# A helical minibinder against a DUF2911 domain-containing protein

Our starting design was a 68-residue helical minibinder, modelled against a helix and a cluster of loops on a DUF2911 domain-containing protein from Bacteroidota.

Target sequence: MKTTLHVFVAVLISSATYAQHEHHQPAESETAKPKPKSPRQSAMAMVGDNHVHVDYGSPSVRGRQIWNGLVAYDQVWASGAHKATWIDFSQDVTINGKLVPKGKYGFFTIPGPKEWTLILSKDWDMHLADDYKPEQDIVRVQVKPEMHQNVTEALTYEVVPEGKKKGEIKMRWDKLSVSLPFQNK

Starting design: MRFSEEIRRRLKSEELRRALSEFEEGFEEALRRGVPKSEALRAFLAEMRRRGFPPQLYQDMYEELEAA

In silico complex, binder last:
């Protein structure tokens, strides 16, 4: 059911007025300075002789509802901010039994309430996931997110070696993380 | 406030483009009426979802509303 914008605005104004009268809260002490942009970040490690590099935009939670709010369930997501997240492998790897040749790949996900699909795509140079095409996927892996008690405010990637042959690419944000395992060829 | 041309180009339907203009006007009206910006932002994110805006736009639309 579609609600006209005038009705929506009227409800919003009424709710805000009611909340202010029912709850006496201290004035926010927010400064007028510009809000930080989602900075570009890198995560990298050697797994054996394989240099694995993740490049990503790092948004922050900032009191928002992230999962099934800012980031919809069951829709492809760039798993970052601004330019798409990419992963570069300096050596061939296998992921979920599939050969992934050395090189750069776009990293995308499809979040779900119980399982996530993690995607490597041949297409890595785009804004968010705007030009995502499923026919460019080289591998898909379904994983269960790990839930955490504490909030990770800024989205963070980590390349975690597990010995010289195996590793994982972990993304943490808000109260969960997902991991993409890989093995050097 | 006005969403960028980048946002407008990424909308595929005329219905959504008209809704975008409604969002521009409504967000300004909410702020003018004294709705705290953080509450307006949360409500408009929820309304973007209800109206069927593509989820790929939520991060960019939120940032543009926040900067306004």
């Amino acid at each position: 059911m579609k609600t006209t914008l005038h009705v929506f605005v009227a409800v919003l104004i009424s709710s805000a007025t009611y909340a202010q009268h029912e709850h006496h809260q201290p004035a926010e002490s927010e400064t007028a300075k510009p809000k930080p942009k989602s900075p570009r970040q890198s995560a990298m490690a050697m797994v054996g002789d394989n240099h694995v590099h993740v490049d990503y935009g790092s948004p922050s939670v900032r009191g928002r509802q992230i999962w099934n709010g800012l980031v919809a369930y069951d829709q492809v997501w760039a798993s970052g901010a601004h330019k798409a997240t990419w992963i570069d492998f300096s050596q061939d790897v296998t992921i979920n039994g599939k050969l992934v040749p050395k090189g750069k790949y776009g990293f995308f996900t499809i979040p779900g309430p119980k399982e996530w699909t993690l995607i490597l795509s041949k297409d890595w140079d785009m804004h968010l996931a705007d030009d995502y095409k499923p026919e460019q996927d080289i591998v898909r892996v379904q994983v269960k997110p790990e839930m955490h008690q504490n909030v990770t405010e800024a989205l963070t990637y980590e390349v975690v070696p597990e010995g010289k042959k195996k590793g994982e690419i972990k993304m943490r944000w808000d109260k969960l993380s997902v991991s993409l395992p890989f093995q050097n060829k | 406030m006005r969403f960028s041309e980048e946002i407008r180009r990424r909308l595929k339907s005329e219905e959504l483009r008209r809704a975008l203009s409604e969002f521009e006007e409504g967000f300004e009206e909410a702020l003018r009426r004294g709705v705290p910006k953080s509450e307006a932002l949360r409500a408009f994110l929820a309304e973007m979802r209800r109206r069927g805006f593509p989820p790929q736009l939520y991060q960019d639309m939120y940032e543009e509303l926040e900067a306004a």

Binder helices 2 and 3 lay along the target helix, meeting its hydrophobic L5, F8, V9, L12 and I13. Helix 4 and part of helix 3 faced the target's loops, while helix 1 reached target D130. Every structure here was predicted, and every binding outcome was computed from those structures rather than measured. Each variant was compared with the parent sequence, meaning the best design up to that point.

## Facing the target's loops

We begin in helix 4 with Y62→M, which was predicted to bind better than the starting design. The tyrosine had rested against target R64, whereas methionine met target L70, and binder R49 gained a contact with target G69. A flexible, nonpolar side chain plausibly suited the leucine surface. This variant became the parent sequence.

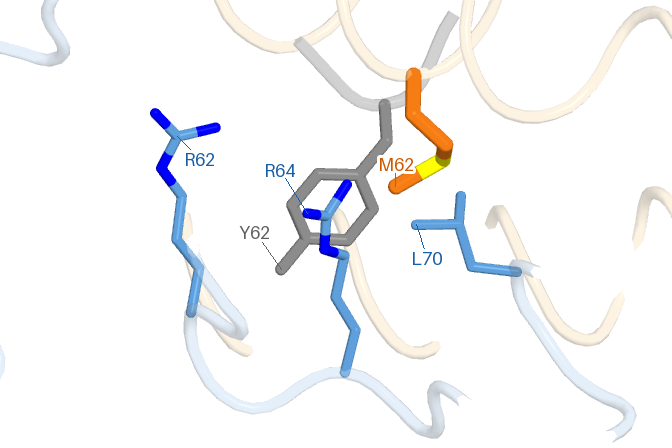
Y62→M beside target R62, R64 and L70, with the old side chain in gray, the new in orange and target residues in blue. In every panel, a dashed line is a polar contact in that particular model; the text counts only contacts that most of the models share.

The binder carrying Q59→M, also in helix 4, underperformed the parent sequence in predicted binding. Glutamine had touched target L70 and L128 while hydrogen-bonding to W77 and the backbone of G80. Methionine lay against target P59, L70 and A81, but that packing apparently could not replace the hydrogen bonds. Q59 stayed.

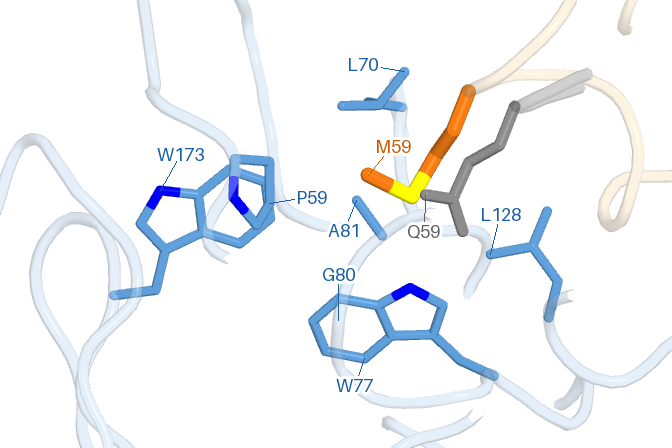
Q59→M among target P59, L70, W77, G80, A81 and L128.

For R10→N in helix 1, we'd expect far weaker binding than the parent sequence's. Arginine had formed a salt bridge with target D130, and with the shorter, uncharged asparagine the binder could not be placed reliably. That suggested the charge pair helped anchor it, and R10 was retained.

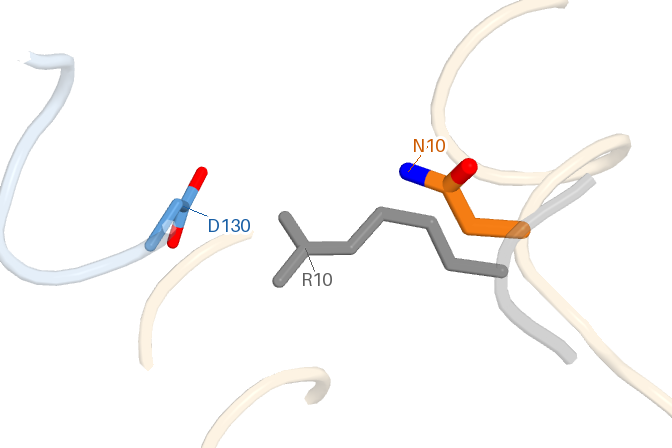
R10→N near target D130, with the variant laid onto the earlier design's pose.

Introducing A43→L into helix 3 left predicted affinity about the same. This position faced the target helix, and both side chains touched target L12. The extra hydrophobic bulk found no new partner, and the mutation was not carried forward.

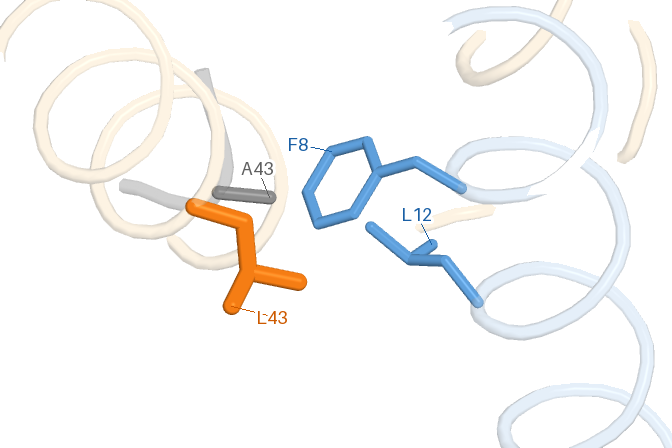
A43→L beside target F8 and L12.

After R49→M, further along helix 3, modelled binding improved. Arginine had hydrogen-bonded to the backbone of target N68 and G69, while methionine kept only the close packing against G69. Those bonds may not have repaid the cost of stripping water from a charged group. M49 joined M62 in the parent sequence.

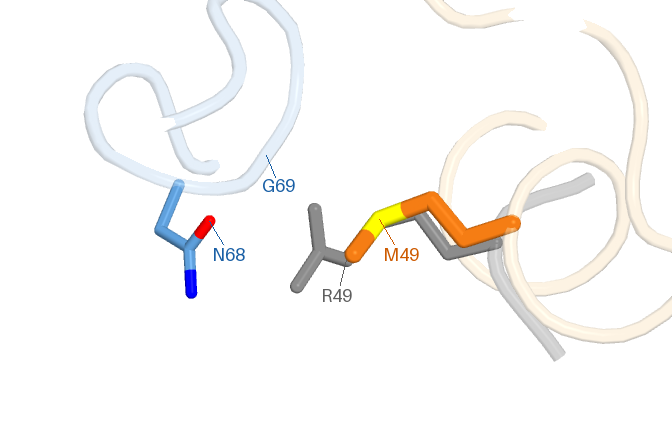
R49→M beside target N68 and G69.

The effect of P55→Y in helix 4 was computed to be roughly neutral. Tyrosine kept proline's contacts with target A72 and Q75 and added a hydrogen bond to Q75. Meanwhile binder Q56 lost its own bond to Q75, and binder A67 reached target K37. The gains and the loss may have cancelled, and proline remained.

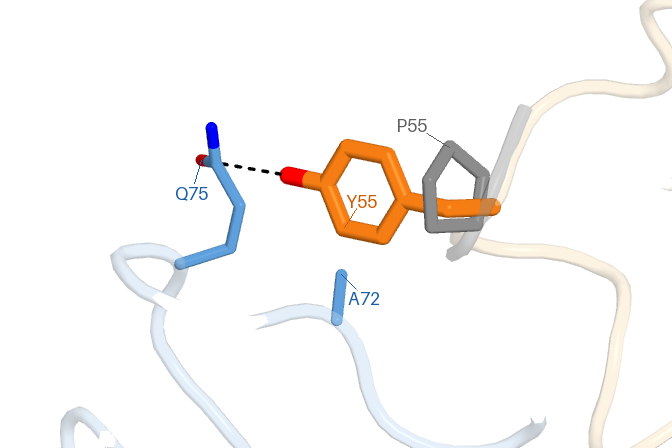
P55→Y beside target A72 and Q75.

## Along the target's helix

A30→R, in binder helix 2, came out worse than the parent sequence in predicted binding. Alanine had only grazed target V9, L12 and I13, and arginine found no lasting partner. The binder shifted, separating its E22 and F23 from target L5 and its R33 from target I13. A long, charged side chain probably fitted poorly beside this hydrophobic face, and it was dropped.

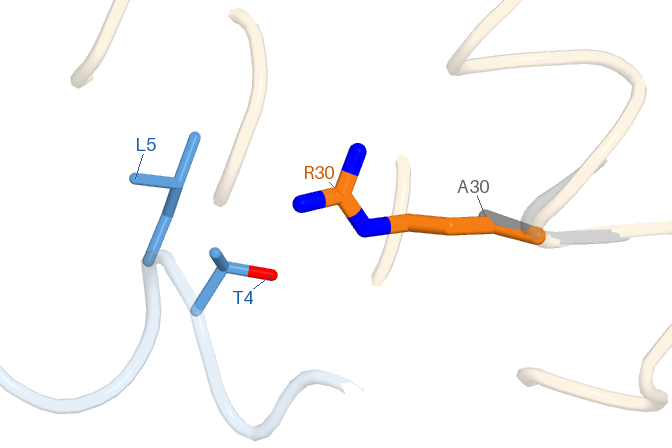
A30→R with target T4 and L5, the old binder laid onto the new pose.

With A43→W in helix 3, the binder roughly matched the parent sequence in modelled binding. Tryptophan touched target F8 and L12, as alanine did in this parent, while binder F23 lost contact with target L5. As with leucine, the position seemed to tolerate bulk without rewarding it. A43 stayed.

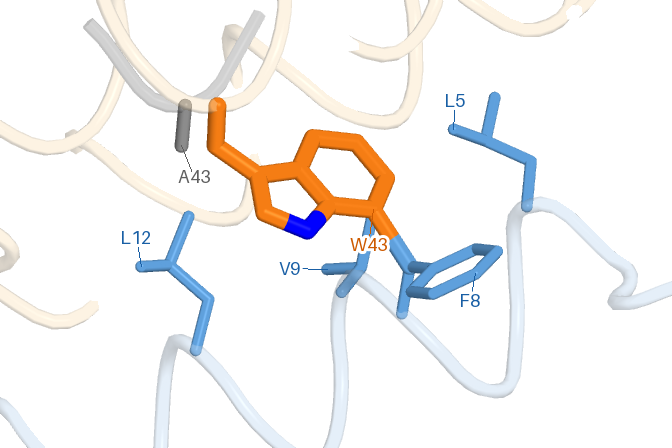
A43→W beside target L5, F8, V9 and L12.

For E39→M, a turn earlier in helix 3, the expectation was much weaker binding. Glutamate had leaned on target L12. Methionine reached target S15 and A16 as well, but the binder moved on the target. That rearrangement may have outweighed the local packing, though the contacts alone did not explain so large a loss. E39 was kept.

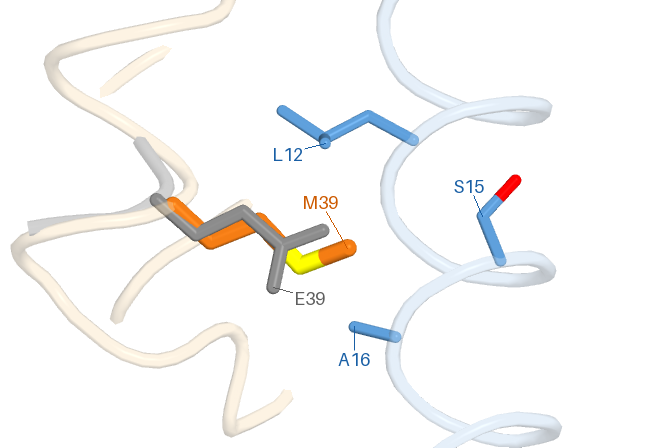
E39→M beside target L12, S15 and A16.

Introducing R33→V into helix 2 lowered predicted affinity. Both side chains lay against target I13, so the contacts offered no clear reason. Arginine's long aliphatic stem can itself cover a hydrophobic residue, perhaps better here than a short, branched valine. The parent sequence was unchanged.

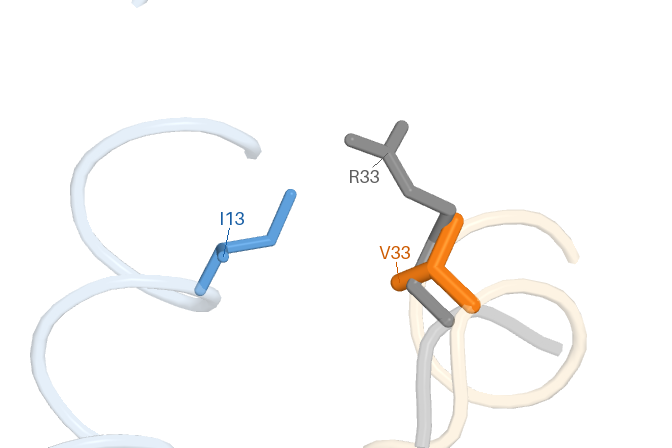
R33→V beside target I13.

## Around target W77 and G80

Back in helix 4, after Q59→I, predicted binding deteriorated sharply. Glutamine had hydrogen-bonded to target W77 and G80, and with isoleucine no dependable placement of the binder emerged. Like methionine, isoleucine lacks the amide that made those bonds, a likely cause of the loss. It was discarded.

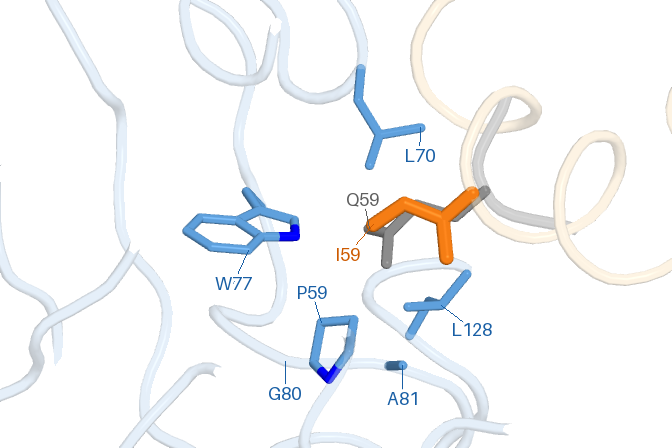
Q59→I with target P59, L70, W77, G80, A81 and L128.

At the same position, Q59→W was computed to be strongly unfavorable. The large ring spread across target P59, L70, V71, W77, G80, A81 and W173 without reproducing glutamine's hydrogen bonds. Binder Y58 also came away from target L70, and binder D60 lost its packing with target H127. Filling the space seemed a poor substitute for matching its polar groups, and Q59 remained.

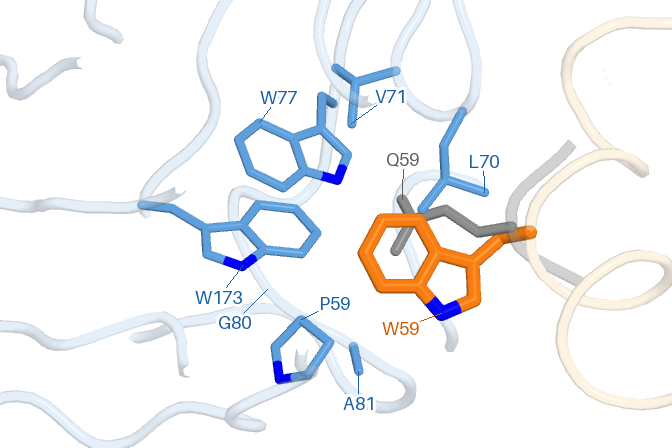
Q59→W among target P59, L70, V71, W77, G80, A81 and W173.

## Near the target's N-terminus

R51→K in helix 3 was about equivalent to the parent sequence in predicted binding. Arginine had touched target K2 and hydrogen-bonded to the backbone of T3, while lysine held no consistent contact. These interactions at the tip of the target chain probably contributed little. The mutation was not adopted.

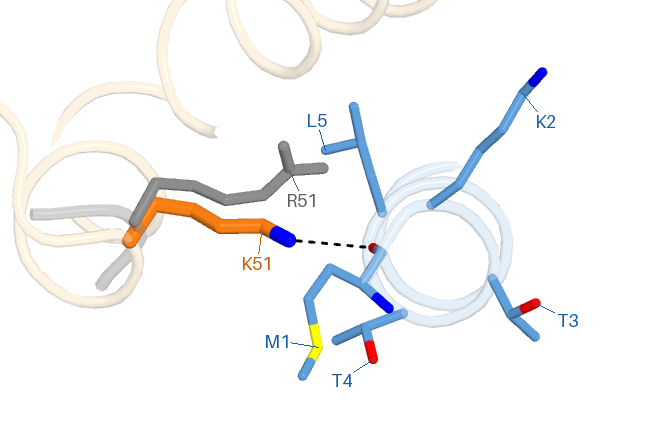
R51→K near target M1, K2, T3, T4 and L5.

Carrying E22→L in helix 2, the binder was predicted to perform much like the parent sequence. Glutamate had rested on target L5, whereas leucine merely brushed T4, L5 and F8. Binder F23 and V35 lost their contacts with target L5 and L12, respectively. Added hydrophobicity had apparently brought no closer fit, and E22 stayed.

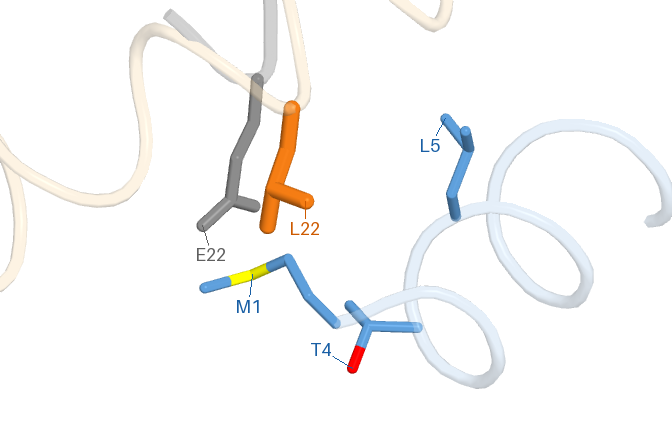
E22→L near target M1, T4 and L5.

## Across the loop surface

For Q59→M, now tried in a parent sequence containing M49, we'd expect far weaker binding. Methionine touched target P59, L70, G80 and A81, but again gave up the hydrogen bonds to W77 and G80. Binder Q56 also lost its bond to target Q75. The result reinforced the inference that this helix 4 position needed its amide, and glutamine was kept.

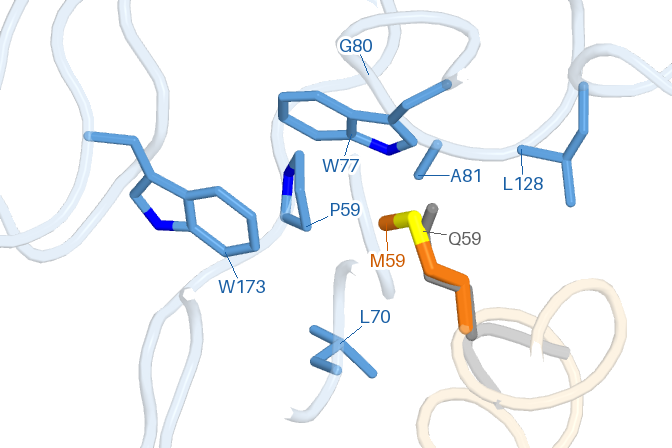
Q59→M among target P59, L70, W77, G80, A81 and L128.

Introducing R42→Q into helix 3 raised predicted affinity. Arginine had sat against target G63, while glutamine lay along target R64 and hydrogen-bonded to the backbone of Q65. Removing a positive charge near target R62 and R64 may have eased repulsion, and the new bond may have helped too. Q42 entered the parent sequence.

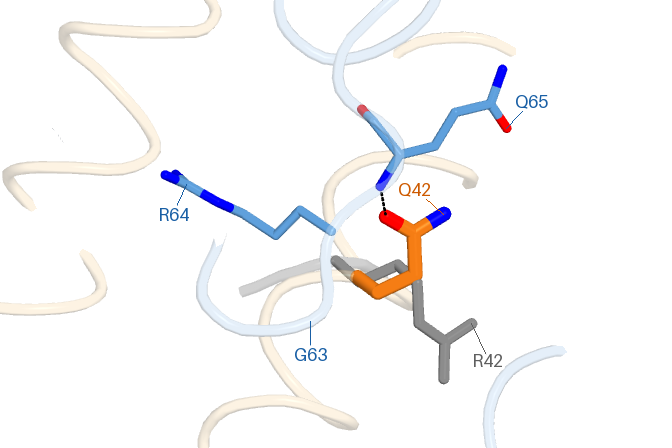
R42→Q beside target G63, R64 and Q65.

After P55→A in helix 4, modelled binding weakened. Proline had fitted against target A72 and Q75, which alanine scarcely reached. Since tyrosine had preserved both those contacts and the predicted binding, the position probably needed enough side chain to cover this patch. P55 was retained.

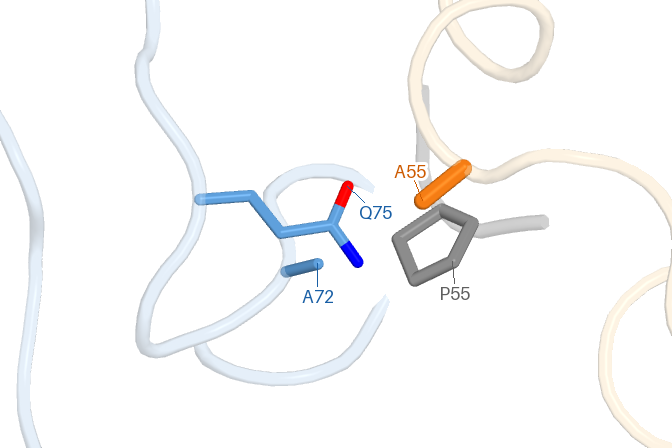
P55→A beside target A72 and Q75.

The computed effect of S38→L in binder helix 3 was unfavorable. Serine had only skimmed target R62 and G63, whereas leucine settled against R62. Binder E39 gained contact with target A16, and binder E66 gained a salt bridge to target R64 but lost its packing against R62. Binder L41 also left target R64, and binder Q56 lost its bond to target Q75. Leucine may have disturbed its neighbors more than it helped, and it was not kept.

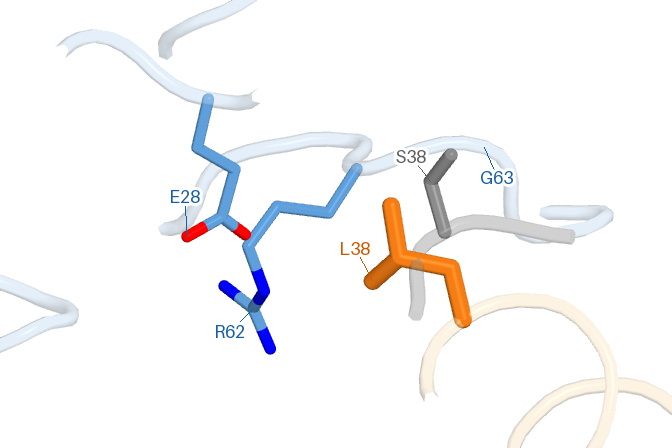
Binder S38→L near target E28, R62 and G63.

## The interface as a whole

The best design carried Y62→M + R49→M + R42→Q, each of which had improved on its own parent sequence. It was predicted to bind far better than the starting design, with a confidently modelled interface.

Final design: MRFSEEIRRRLKSEELRRALSEFEEGFEEALRRGVPKSEALQAFLAEMMRRGFPPQLYQDMMEELEAA

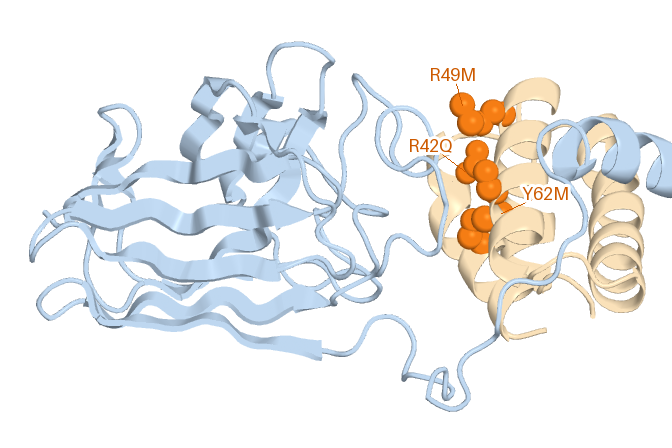
The final complex, with the target in pale blue, the binder in pale orange and side chains that differ from the start as orange spheres.

So what did this target want? The predictions favored specific polar anchors: binder R10 paired with target D130, and binder Q59 hydrogen-bonded to target W77 and the G80 backbone. Around target G69 and L70 they favored nonpolar packing, with methionines at binder positions 49 and 62 alongside L45 and Y58. Beside target R64, they preferred neutral glutamine to arginine at binder position 42, and at position 55 they favored proline or tyrosine covering target A72 and Q75. Binder E63 bonded to target S38 and binder E66 paired with target R62, although neither was tested by mutation.

Along the target helix, added hydrophobicity brought no predicted gain: it was neutral at binder positions 22 and 43, harmful at 33 and very harmful at 39. The predictions also argued against replacing the binder's small A30 with arginine or its S38 with leucine. Above all, they favored keeping the R10 salt bridge and the Q59 hydrogen bonds, even where a hydrophobic replacement for Q59 touched more of the target.